An arginine on a helix, with phenylalanines close by, marks the site studied here, putting a charged group beside an aromatic surface. The target is a predicted nucleic acid-binding protein from Halorientalis that contains a PIN domain, and the binder is a nanobody. Every structure and effect described comes from a computer prediction of the interface, with nothing measured.

Target sequence: MSGPGATPLFVDTGALYARFDTDDQHHDDAVYVFENIVAGDLVYRPLYVSTFVLSELATLVLHNSGPEQVPAVLNSVYDSSLFTVVHPDESTLEAARKATDRYADQEITLVDHLTGVLAENRSVERIFGFDSDFRTLGFALVPADTGDLVES

Starting nanobody: QVQLVESGGGLVQAGGSLTLSCVASGRTFGLFVMGWFRQAPGKEREFVAAISAGGVNTNYADSVKGRFTISRDDAKNTVYLQMNSLKPEETAVYYCAAAHGFEVEQLRRGNNYWGQGTQVTVSS

A model of the two together, with the target as the first chain:
Amino acid sequence: MSGPGATPLFVDTGALYARFDTDDQHHDDAVYVFENIVAGDLVYRPLYVSTFVLSELATLVLHNSGPEQVPAVLNSVYDSSLFTVVHPDESTLEAARKATDRYADQEITLVDHLTGVLAENRSVERIFGFDSDFRTLGFALVPADTGDLVES
Amino acid sequence: QVQLVESGGGLVQAGGSLTLSCVASGRTFGLFVMGWFRQAPGKEREFVAAISAGGVNTNYADSVKGRFTISRDDAKNTVYLQMNSLKPEETAVYYCAAAHGFEVEQLRRGNNYWGQGTQVTVSS
């Protein structure tokens, strides 16, 4: 393999929400990661976002910011060239339902399971987000767990 | 749904400085890539400068690099263009532009919200 390889990344609701809410405890980290991806300093592409994550994001924005903010947030995702929006098919939904059985003792949302199944199907090992449930599901969190920001 | 209002235009001598401001309406300011374009009489509108939604990434037309600085203040919903060492050929109507997204390239695709423009005249 020649040159810097791009690493695909699934983006969790928490990363997107934190980017848009200046009061979120992870706001600065979310902005940093997105801006450095845009600058090319962090080589993550494509950025996958599931339609279930977008639905969850829209719900959070509705409740925390009001209905007029919802289209602005969704348009910022859809109008960006950074994101590849993916919708789970029937087999993905079935696999996510089975994952809820395997992790029945955990408080992991169906949306998190769907992200995990989609990522596994695409051999994506990293999730951009802040929810430790993804570590339980076997993924590394960007930025907390990756060595991209740590150099001595 | 987004309204952009420019100000700060006027007459300035060659070599002088001017600061343009653009105030955006609404609470969605942090969701926009913002920038400036200009249009001289009889010419096509041309890109001047852009700043990313996070404020970190900037891009400038080659003709203005080192002389113009774009910045944003999200608390005031305002984007600024500091123009130094102005030249007579920079006489134009300057337009504020906004696009949804993360990347300064979104402005260059032409699906922008636009302000009404502010006249800058640089006398020789």
């Amino acid at each position: 393999m020649s040159g810097p390889g791009a690493t695909p990344l699934f983006v969790d609701t928490g990363a997107l929400y934190a980017r848009f809410d200046t009061d979120d405890q992870h706001h600065d980290d979310a902005v940093y990661v997105f801006e450095n991806i845009v600058a090319g300093d962090l080589v993550y592409r494509p950025l996958y976002v599931s339609t279930f994550v977008l639905s969850e994001l829209a719900t959070l924005v509705l409740h925390n910011s009001g209905p007029e903010q919802v289209p602005a947030v969704l348009n910022s995702v859809y109008d960006s060239s950074l994101f590849t929006v993916v919708h789970p098919d029937e087999s993905t939904l079935e696999a996510a339902r089975k994952a809820t059985d395997r992790y029945a003792d955990q408080e992991i949302t169906l949306v998190d399971h769907l992200t995990g199944v989609l990522a596994e199907n695409r051999s994506v090992e990293r999730i951009f987000g802040f929810d430790s449930d993804f570590r339980t599901l076997g993924f590394a969190l960007v930025p907390a767990d990756t060595g991209d920001l740590v150099e001595s | 749904q987004v309204q952009l209002v420019e100000s700060g235009g006027g007459l300035v001598q060659a070599g002088g400085s001017l600061t343009l401001s653009c105030v955006a309406s609404g609470r969605t300011f942090g969701l926009f890539v913002m920038g400036w374009f200009r249009q001289a009489p009889g010419k096509e509108r041309e890109f001047v400068a852009a700043i990313s939604a996070g404020g970190v990434n900037t891009n400038y037309a080659d003709s203005v690099k080192g002389r113009f600085t774009i910045s944003r203040d999200d608390a005031k919903n305002t984007v600024y263009l500091q123009m130094n060492s102005l030249k007579p050929e920079e006489t134009a109507v300057y337009y504020c532009a906004a696009a949804h997204g993360f990347e300064v390239e979104q402005l260059r695709r032409g699906n922008n919200y636009w302000g009404q423009g502010t006249q800058v005249t640089v006398s020789s």

Residues are numbered sequentially along each chain, not by an antibody scheme. All three binding loops, CDR1, CDR2 and CDR3, meet the target at the start. Each design is made from, and compared with, the best so far, called the incumbent.

## Design 1: positions 52 and 57

What do Ser52→Gly and Asn57→His do in CDR2?

Result: The pair is predicted to weaken binding. Both original side chains hydrogen-bond to target Glu35. Gly52 hardly reaches it, and His57 rests against target Val38 instead. Binder Val56 also loses its backbone bond to Glu35. New contacts from binder Phe29 apparently cannot make up for the lost polar network.

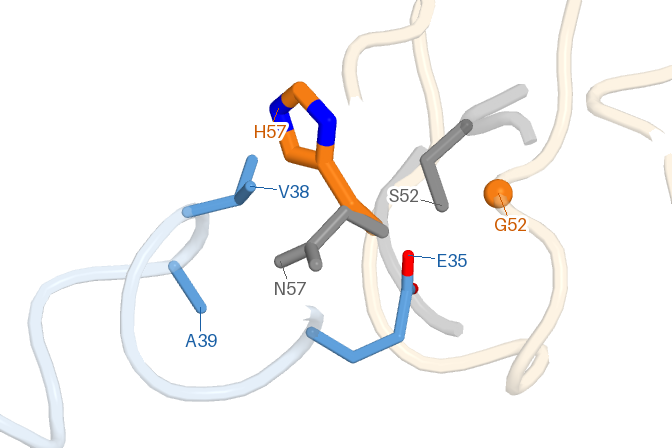
Ser52→Gly and Asn57→His near target Glu35, Val38 and Ala39, with old side chains gray, new ones orange and target residues blue. The close-ups each come from a single predicted structure, whose polar contacts are dashed; the text follows the consensus of the predictions, so the two can differ.

## Design 2: positions 102 and 106

How does CDR3 respond to Phe102→Trp with Gln106→Met?

Result: The calculation disfavors them. Phe102 sits in a pocket formed by target Arg19, Phe20, Phe34, Leu82 and Phe83. Tryptophan keeps these partners and adds Leu16 and Ser76, but binder Glu103 loses its packing against target Val38 and Leu82. Met106 gives up a hydrogen bond to the target Asp79 backbone. Either edit could be responsible.

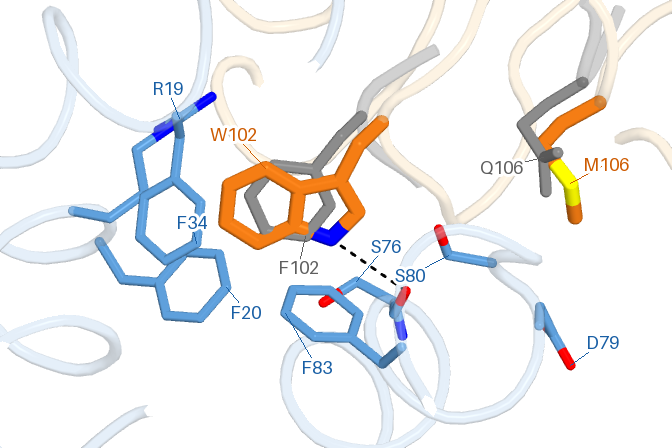
Phe102→Trp and Gln106→Met with target Phe20, Phe34, Ser76 and Asp79.

## Design 3: positions 102 and 103

What follows from Phe102→Leu and Glu103→Thr, neighbors in CDR3?

Result: Affinity is expected to fall sharply. Leucine stays in the pocket but no longer reaches target Phe20. Threonine still touches target Val38 and Leu82, yet loses glutamate's hydrogen bonds to Ser80 and Ser81. Both replacements are shorter, and both losses may contribute.

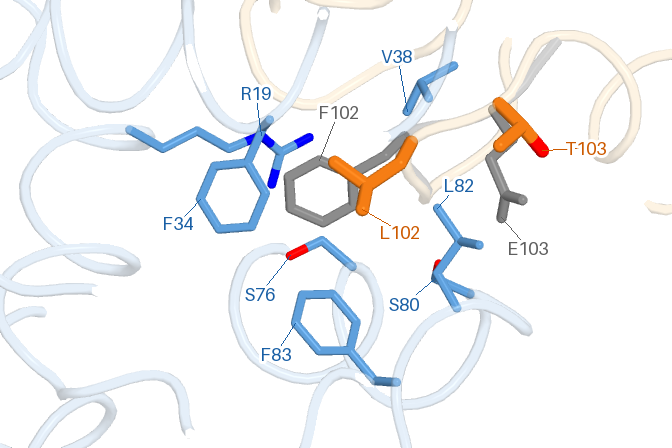
Phe102→Leu and Glu103→Thr with target Phe34, Val38, Ser80 and Leu82.

## Design 4: position 102

What does Phe102→His do on its own?

Result: It is predicted to weaken binding greatly. The binder can no longer be placed reliably, so there are no new contacts to read. A smaller, polar ring is plausibly a poor match for the largely hydrophobic pocket that phenylalanine fills.

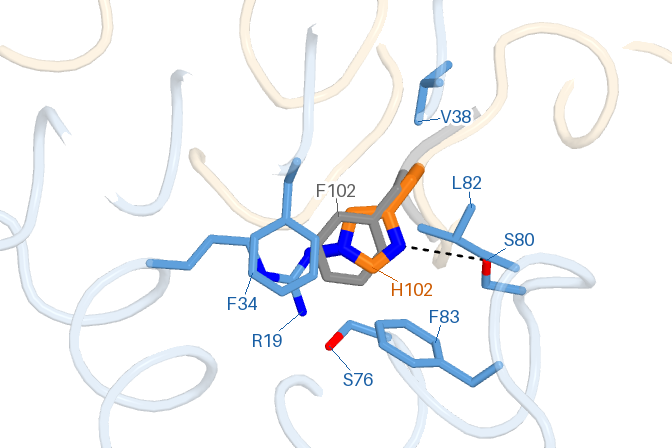
Phe102→His with target Arg19, Phe34, Leu82 and Phe83.

## Design 5: positions 54 and 102

How does Gly54→Tyr in CDR2 fare alongside Phe102→Leu?

Result: This combination is strongly disfavored by the calculation, and its pose is uncertain. In the incumbent, the Gly54 backbone bonds to target Glu35. A bulky tyrosine might disturb that approach while leucine underfills the pocket, but no dependable contacts are available to check either idea.

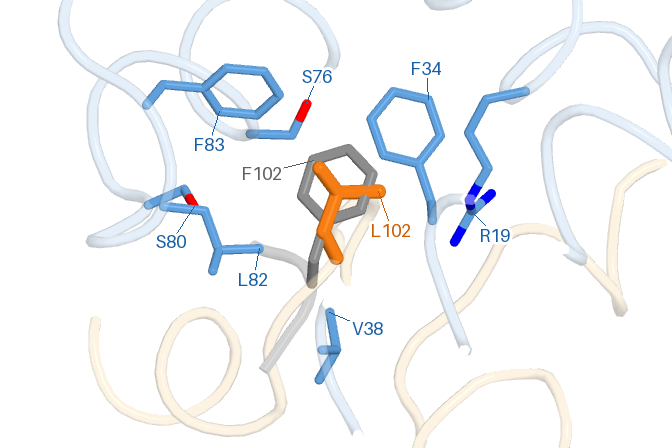
Phe102→Leu with target Arg19, Phe34, Leu82 and Phe83.

## Design 6: position 31

What happens when Leu31→Glu puts a charge in CDR1?

Result: Predicted binding is about the same, and the incumbent stays. Leucine's nonpolar contacts with target Phe20, Ala72 and Val73 give way to a hydrogen bond from the Glu31 backbone to target Arg19. The gain and loss seem to cancel.

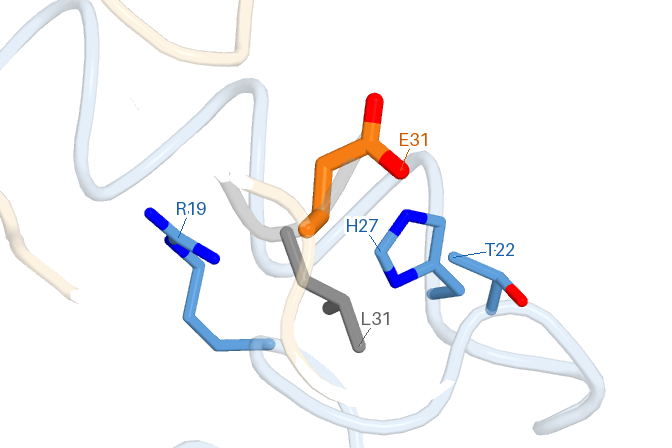
Leu31→Glu near target Arg19, Thr22 and His27, with the old binder laid onto the new pose.

## Design 7: positions 27 and 101

What is the effect of Arg27→Gln in CDR1 with Gly101→Asp in CDR3?

Result: Together they are expected to reduce affinity. Arg27 hydrogen-bonds to the backbone of target Ser65, whereas glutamine finds no lasting partner. Asp101 only grazes target Arg19, Ser76 and Ser80. The cost may lie in the lost bond, a poorly paired carboxylate, or both.

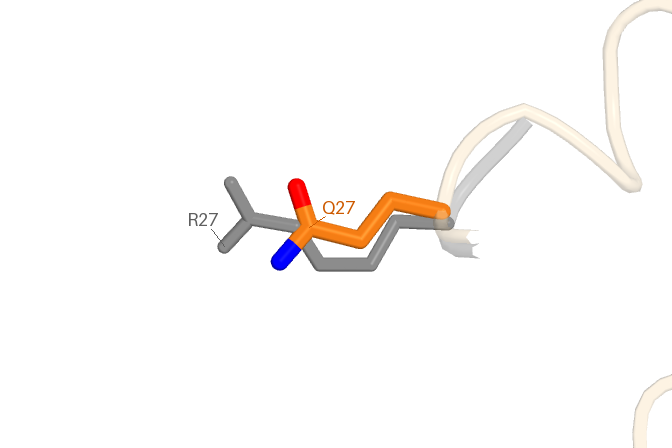
Arg27→Gln with the old binder laid onto the new pose and no target residue near enough to draw.

## Design 8: position 31

Does moving a side-chain branch, Leu31→Ile, matter?

Result: The edit is predicted to strengthen binding, and this design becomes the incumbent. Isoleucine leaves target Ala72 and Val73 but keeps Phe20, and its backbone bonds to Arg19. Glu31 makes that bond without the Phe20 contact, so having both may be the advantage. Elsewhere, binder His100 gains contact with target Phe20, and the binder Arg27 backbone bonds to target Thr22.

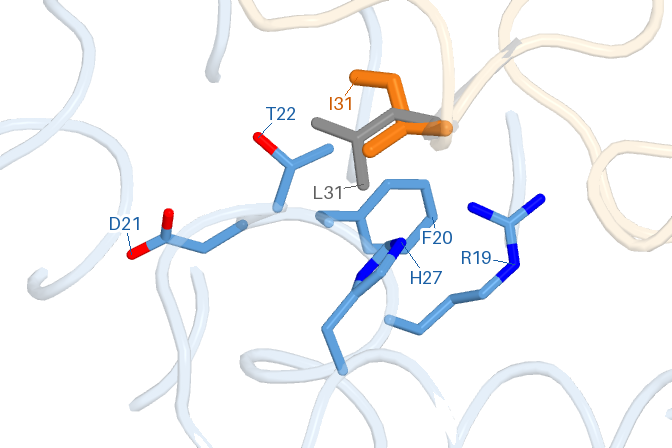
Leu31→Ile near target Arg19, Phe20 and Thr22, with the old binder laid onto the new pose.

## Design 9: position 106

What does a nonpolar replacement, Gln106→Leu, do in CDR3?

Result: Expected affinity is essentially unchanged, and the edit is not kept. In this incumbent, Gln106 bonds to the target Ser76 backbone and lies against Ser80, while leucine merely brushes Asp79. Binder Glu103 picks up packing with Ser80, which may help offset the losses.

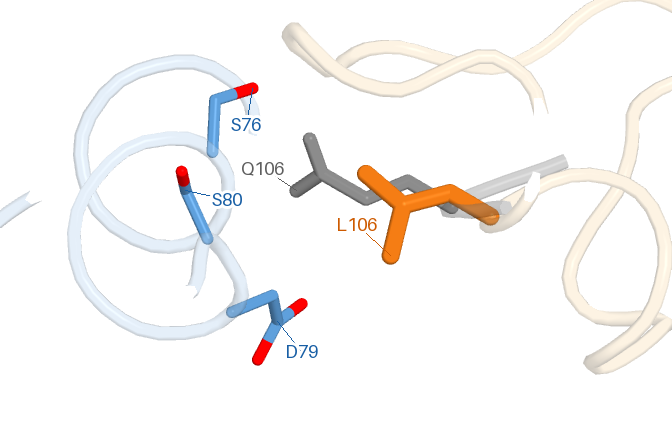
Gln106→Leu with target Ser76, Asp79 and Ser80.

## Design 10: positions 56 and 100

How do Val56→Leu in CDR2 and His100→Leu in CDR3 perform together?

Result: They are favored by the calculation, and both are carried forward. Leu56 retains valine's contacts with target Glu35 and extends to Asn36 and Ala39. Leu100 gives up a hydrogen bond to target Gln69 but adds Val73 to its contacts with Phe20 and Ala72, a nonpolar patch that should suit leucine. Neither edit can be credited alone.

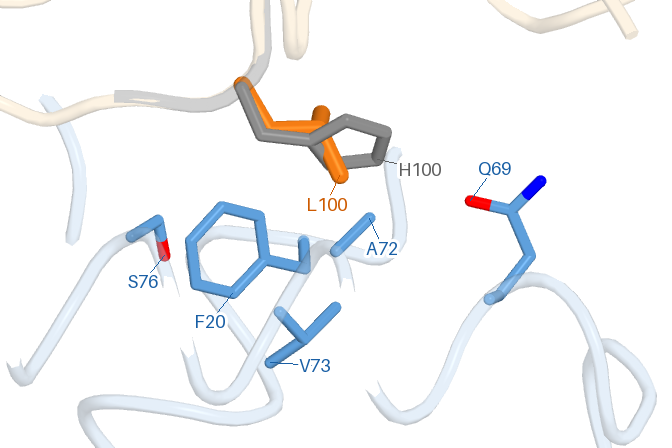
His100→Leu with target Phe20, Gln69, Ala72 and Val73.

## Design 11: position 56

What changes with Leu56→Ile?

Result: The calculation has no clear preference, so Leu56 stays. Isoleucine holds on to target Glu35 but loses Asn36 and Ala39, while the backbone of binder Ala53 gains a bond to Glu35. Either leucine's extra reach matters little or the new bond compensates.

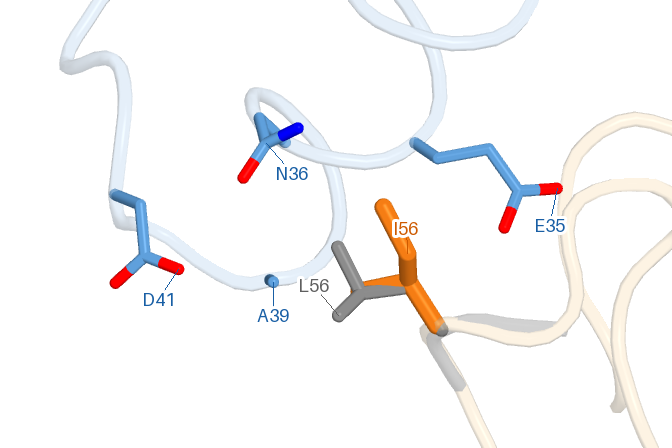
Leu56→Ile with target Glu35, Asn36 and Ala39.

## Design 12: position 102

How does Phe102→Leu behave as a single edit?

Result: It is expected to reduce affinity. The incumbent's Phe102 now also touches target Leu16, Ser76 and Val77. Leucine loses these while keeping the rest of the pocket, and binder Glu103 loses contact with target Val38. Hydrophobicity alone seems insufficient to replace the broad phenyl ring.

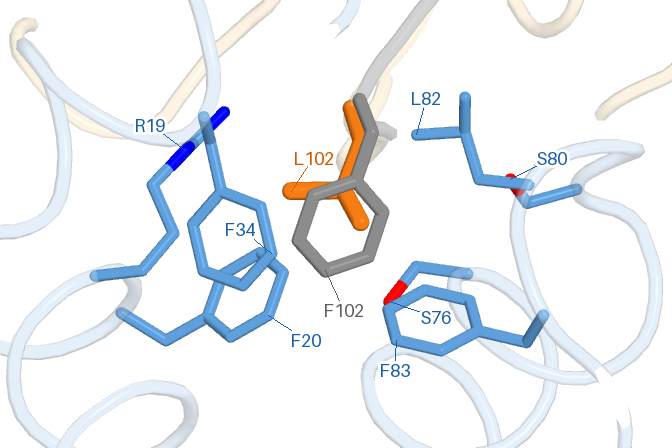
Phe102→Leu with target Phe20, Phe34, Ser76 and Phe83.

## Design 13: position 100

What comes of Leu100→Lys in CDR3?

Result: Binding is predicted to weaken. Lysine preserves the contacts with target Phe20, Ala72 and Val73 and adds a hydrogen bond to Gln69, so the contacts alone do not explain the drop. Partly shielding a charge from water at this nonpolar patch may cost more than the bond returns.

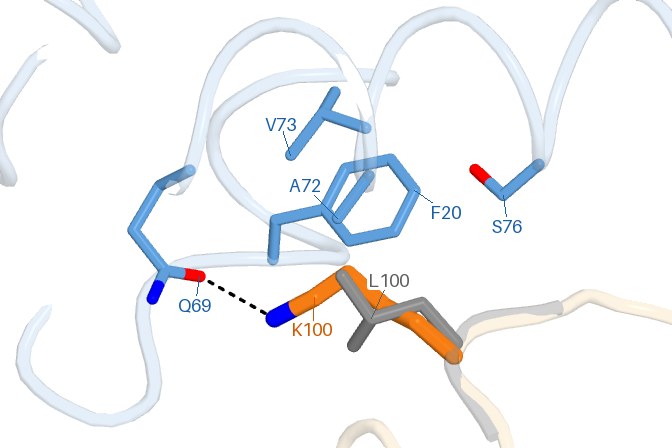
Leu100→Lys with target Phe20, Gln69, Ala72 and Val73.

## Design 14: positions 102 and 109

Where do Phe102→Asn and Arg109→Lys, both in CDR3, leave the binder?

Result: They are expected to reduce affinity greatly. Asparagine hydrogen-bonds to target Arg19, but of the ring's extensive packing only the Phe34 contact survives. Lys109 touches target Asp79 without arginine's bond to its backbone. A poorly filled pocket would agree with the histidine result at 102, though the edits are not separated here.

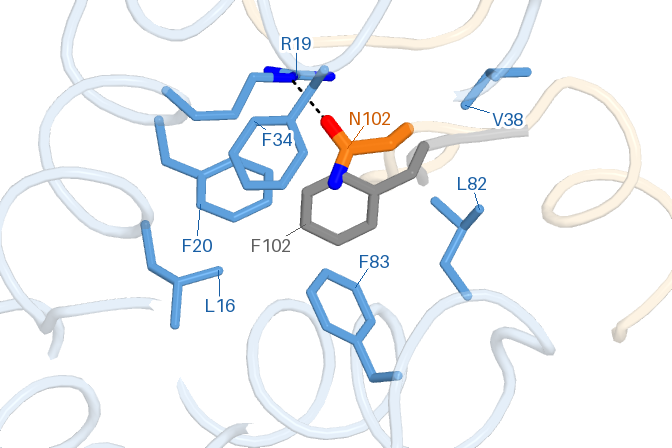
Phe102→Asn with target Leu16, Arg19, Phe20 and Phe34.

## Design 15: positions 100 and 102

What if Leu100→Tyr accompanies Phe102→Leu?

Result: Predicted affinity stays about level, and the incumbent is retained. Tyr100 covers the same target residues as Leu100, while Leu102 again loses target Leu16, Ser76 and Val77. Since Phe102→Leu alone is disfavored on this incumbent, tyrosine appears to compensate. Its own contacts do not show how, although the binder Arg27 backbone regains a bond to target Thr22 that design 10 lacks.

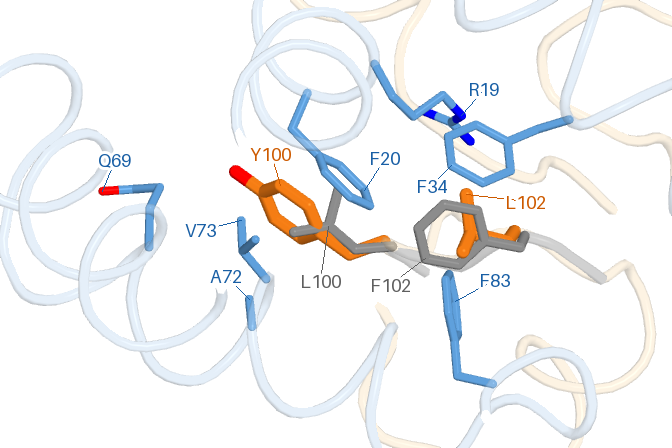
Leu100→Tyr and Phe102→Leu with target Phe20, Phe34, Ala72 and Val73.

## Design 16: positions 53 and 101

What does added bulk do, with Ala53→Phe in CDR2 and Gly101→Ala in CDR3?

Result: The pair is expected to enhance affinity and gives a new incumbent. Ala53 scarcely meets the target, whereas Phe53 lies across target Arg19, Val31, Phe34 and Glu35. Ala101 keeps glycine's backbone bond to Arg19, and binder Leu100 loses contact with target Val73. The newly covered surface is a plausible source of the gain, but alanine may also stiffen CDR3.

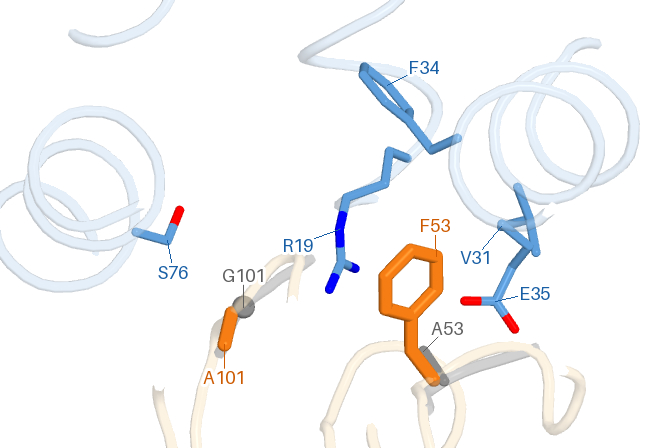
Ala53→Phe and Gly101→Ala with target Arg19, Val31, Phe34 and Glu35.

## Design 17: position 100

How does Leu100→Arg compare?

Result: The calculation disfavors it heavily. Arginine bonds to target Gln69 and keeps Ala72 but loses Phe20. Other loops change too: binder Ile31 loses target Arg19 and Phe20, and binder Phe53 loses Arg19, although binder Phe29 gains contacts. As with lysine, a long, positive side chain seems ill suited to this patch.

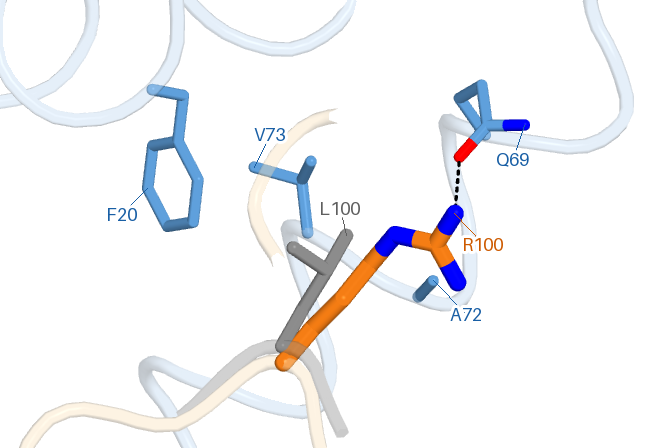
Leu100→Arg with target Phe20, Gln69, Ala72 and Val73.

## Design 18: positions 31 and 53

What happens when CDR1 and CDR2 trade side chains, Ile31→Phe and Phe53→Ile?

Result: The exchange is predicted to weaken binding severely. Phe31 meets target Thr22, giving up both the backbone bond to Arg19 and the Phe20 contact. Ile53 retains target Arg19 and Val31 but loses Phe34 and Glu35. Overall composition is unchanged, which suggests that shape matters at one or both positions.

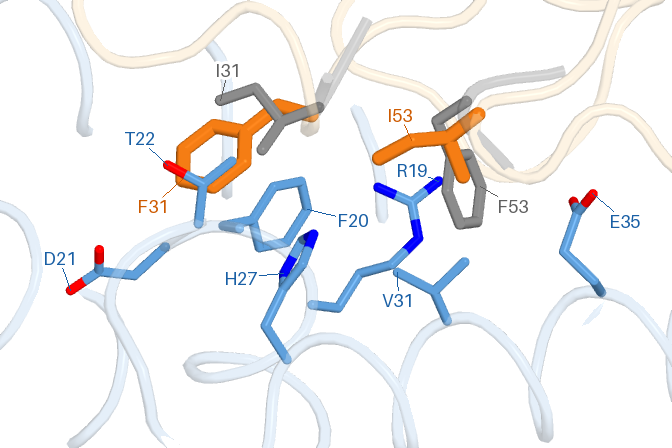
Ile31→Phe and Phe53→Ile with target Arg19, Phe20, Thr22, Val31 and Glu35.

## The best design

Design 16 is the best overall. It carries Leu31→Ile, Ala53→Phe, Val56→Leu, His100→Leu and Gly101→Ala, has a confidently modelled interface, and is predicted to bind far better than the start.

Final nanobody: QVQLVESGGGLVQAGGSLTLSCVASGRTFGIFVMGWFRQAPGKEREFVAAISFGGLNTNYADSVKGRFTISRDDAKNTVYLQMNSLKPEETAVYYCAAALAFEVEQLRRGNNYWGQGTQVTVSS

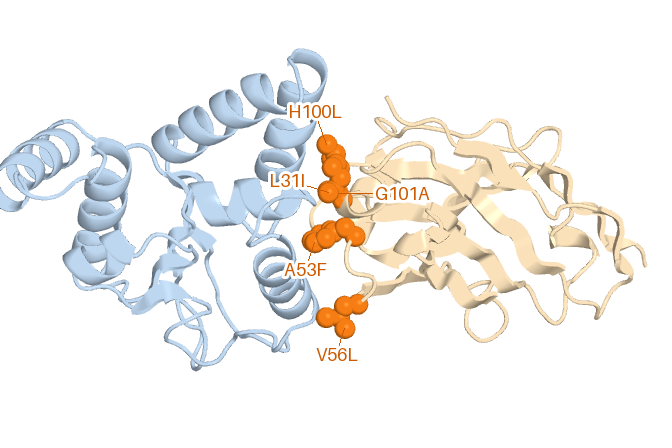
The final complex, with the target pale blue, the binder pale orange and side chains that differ from the start as orange spheres.

## What this target wants

The predictions favor phenylalanine at binder position 102, in the pocket lined by target Arg19, Phe20, Phe34, Leu82 and Phe83. No design that replaces it comes out ahead. Around it they favor isoleucine at 31 against target Phe20 and an uncharged, hydrophobic side chain at 100 over target Phe20 and Ala72. The preferred design also has an aromatic ring at 53 and an aliphatic side chain at 56 along the helix bearing target Glu35, though each arrives as part of a pair.

Hydrogen bonds frame this core. The binder backbone at 31 and 101 engages target Arg19, while binder Ser52 and the CDR2 backbone hold target Glu35, assisted by binder Asn57. Binder Glu103 reaches target Ser80 and Ser81.

The predictions argue against small or polar residues at 102 and positive charge at 100, and, from paired edits, against stripping those hydrogen bonds or swapping the side chains at 31 and 53. An extra hydrogen bond is no assurance of better predicted binding when it brings a charged or polar group onto a nonpolar surface.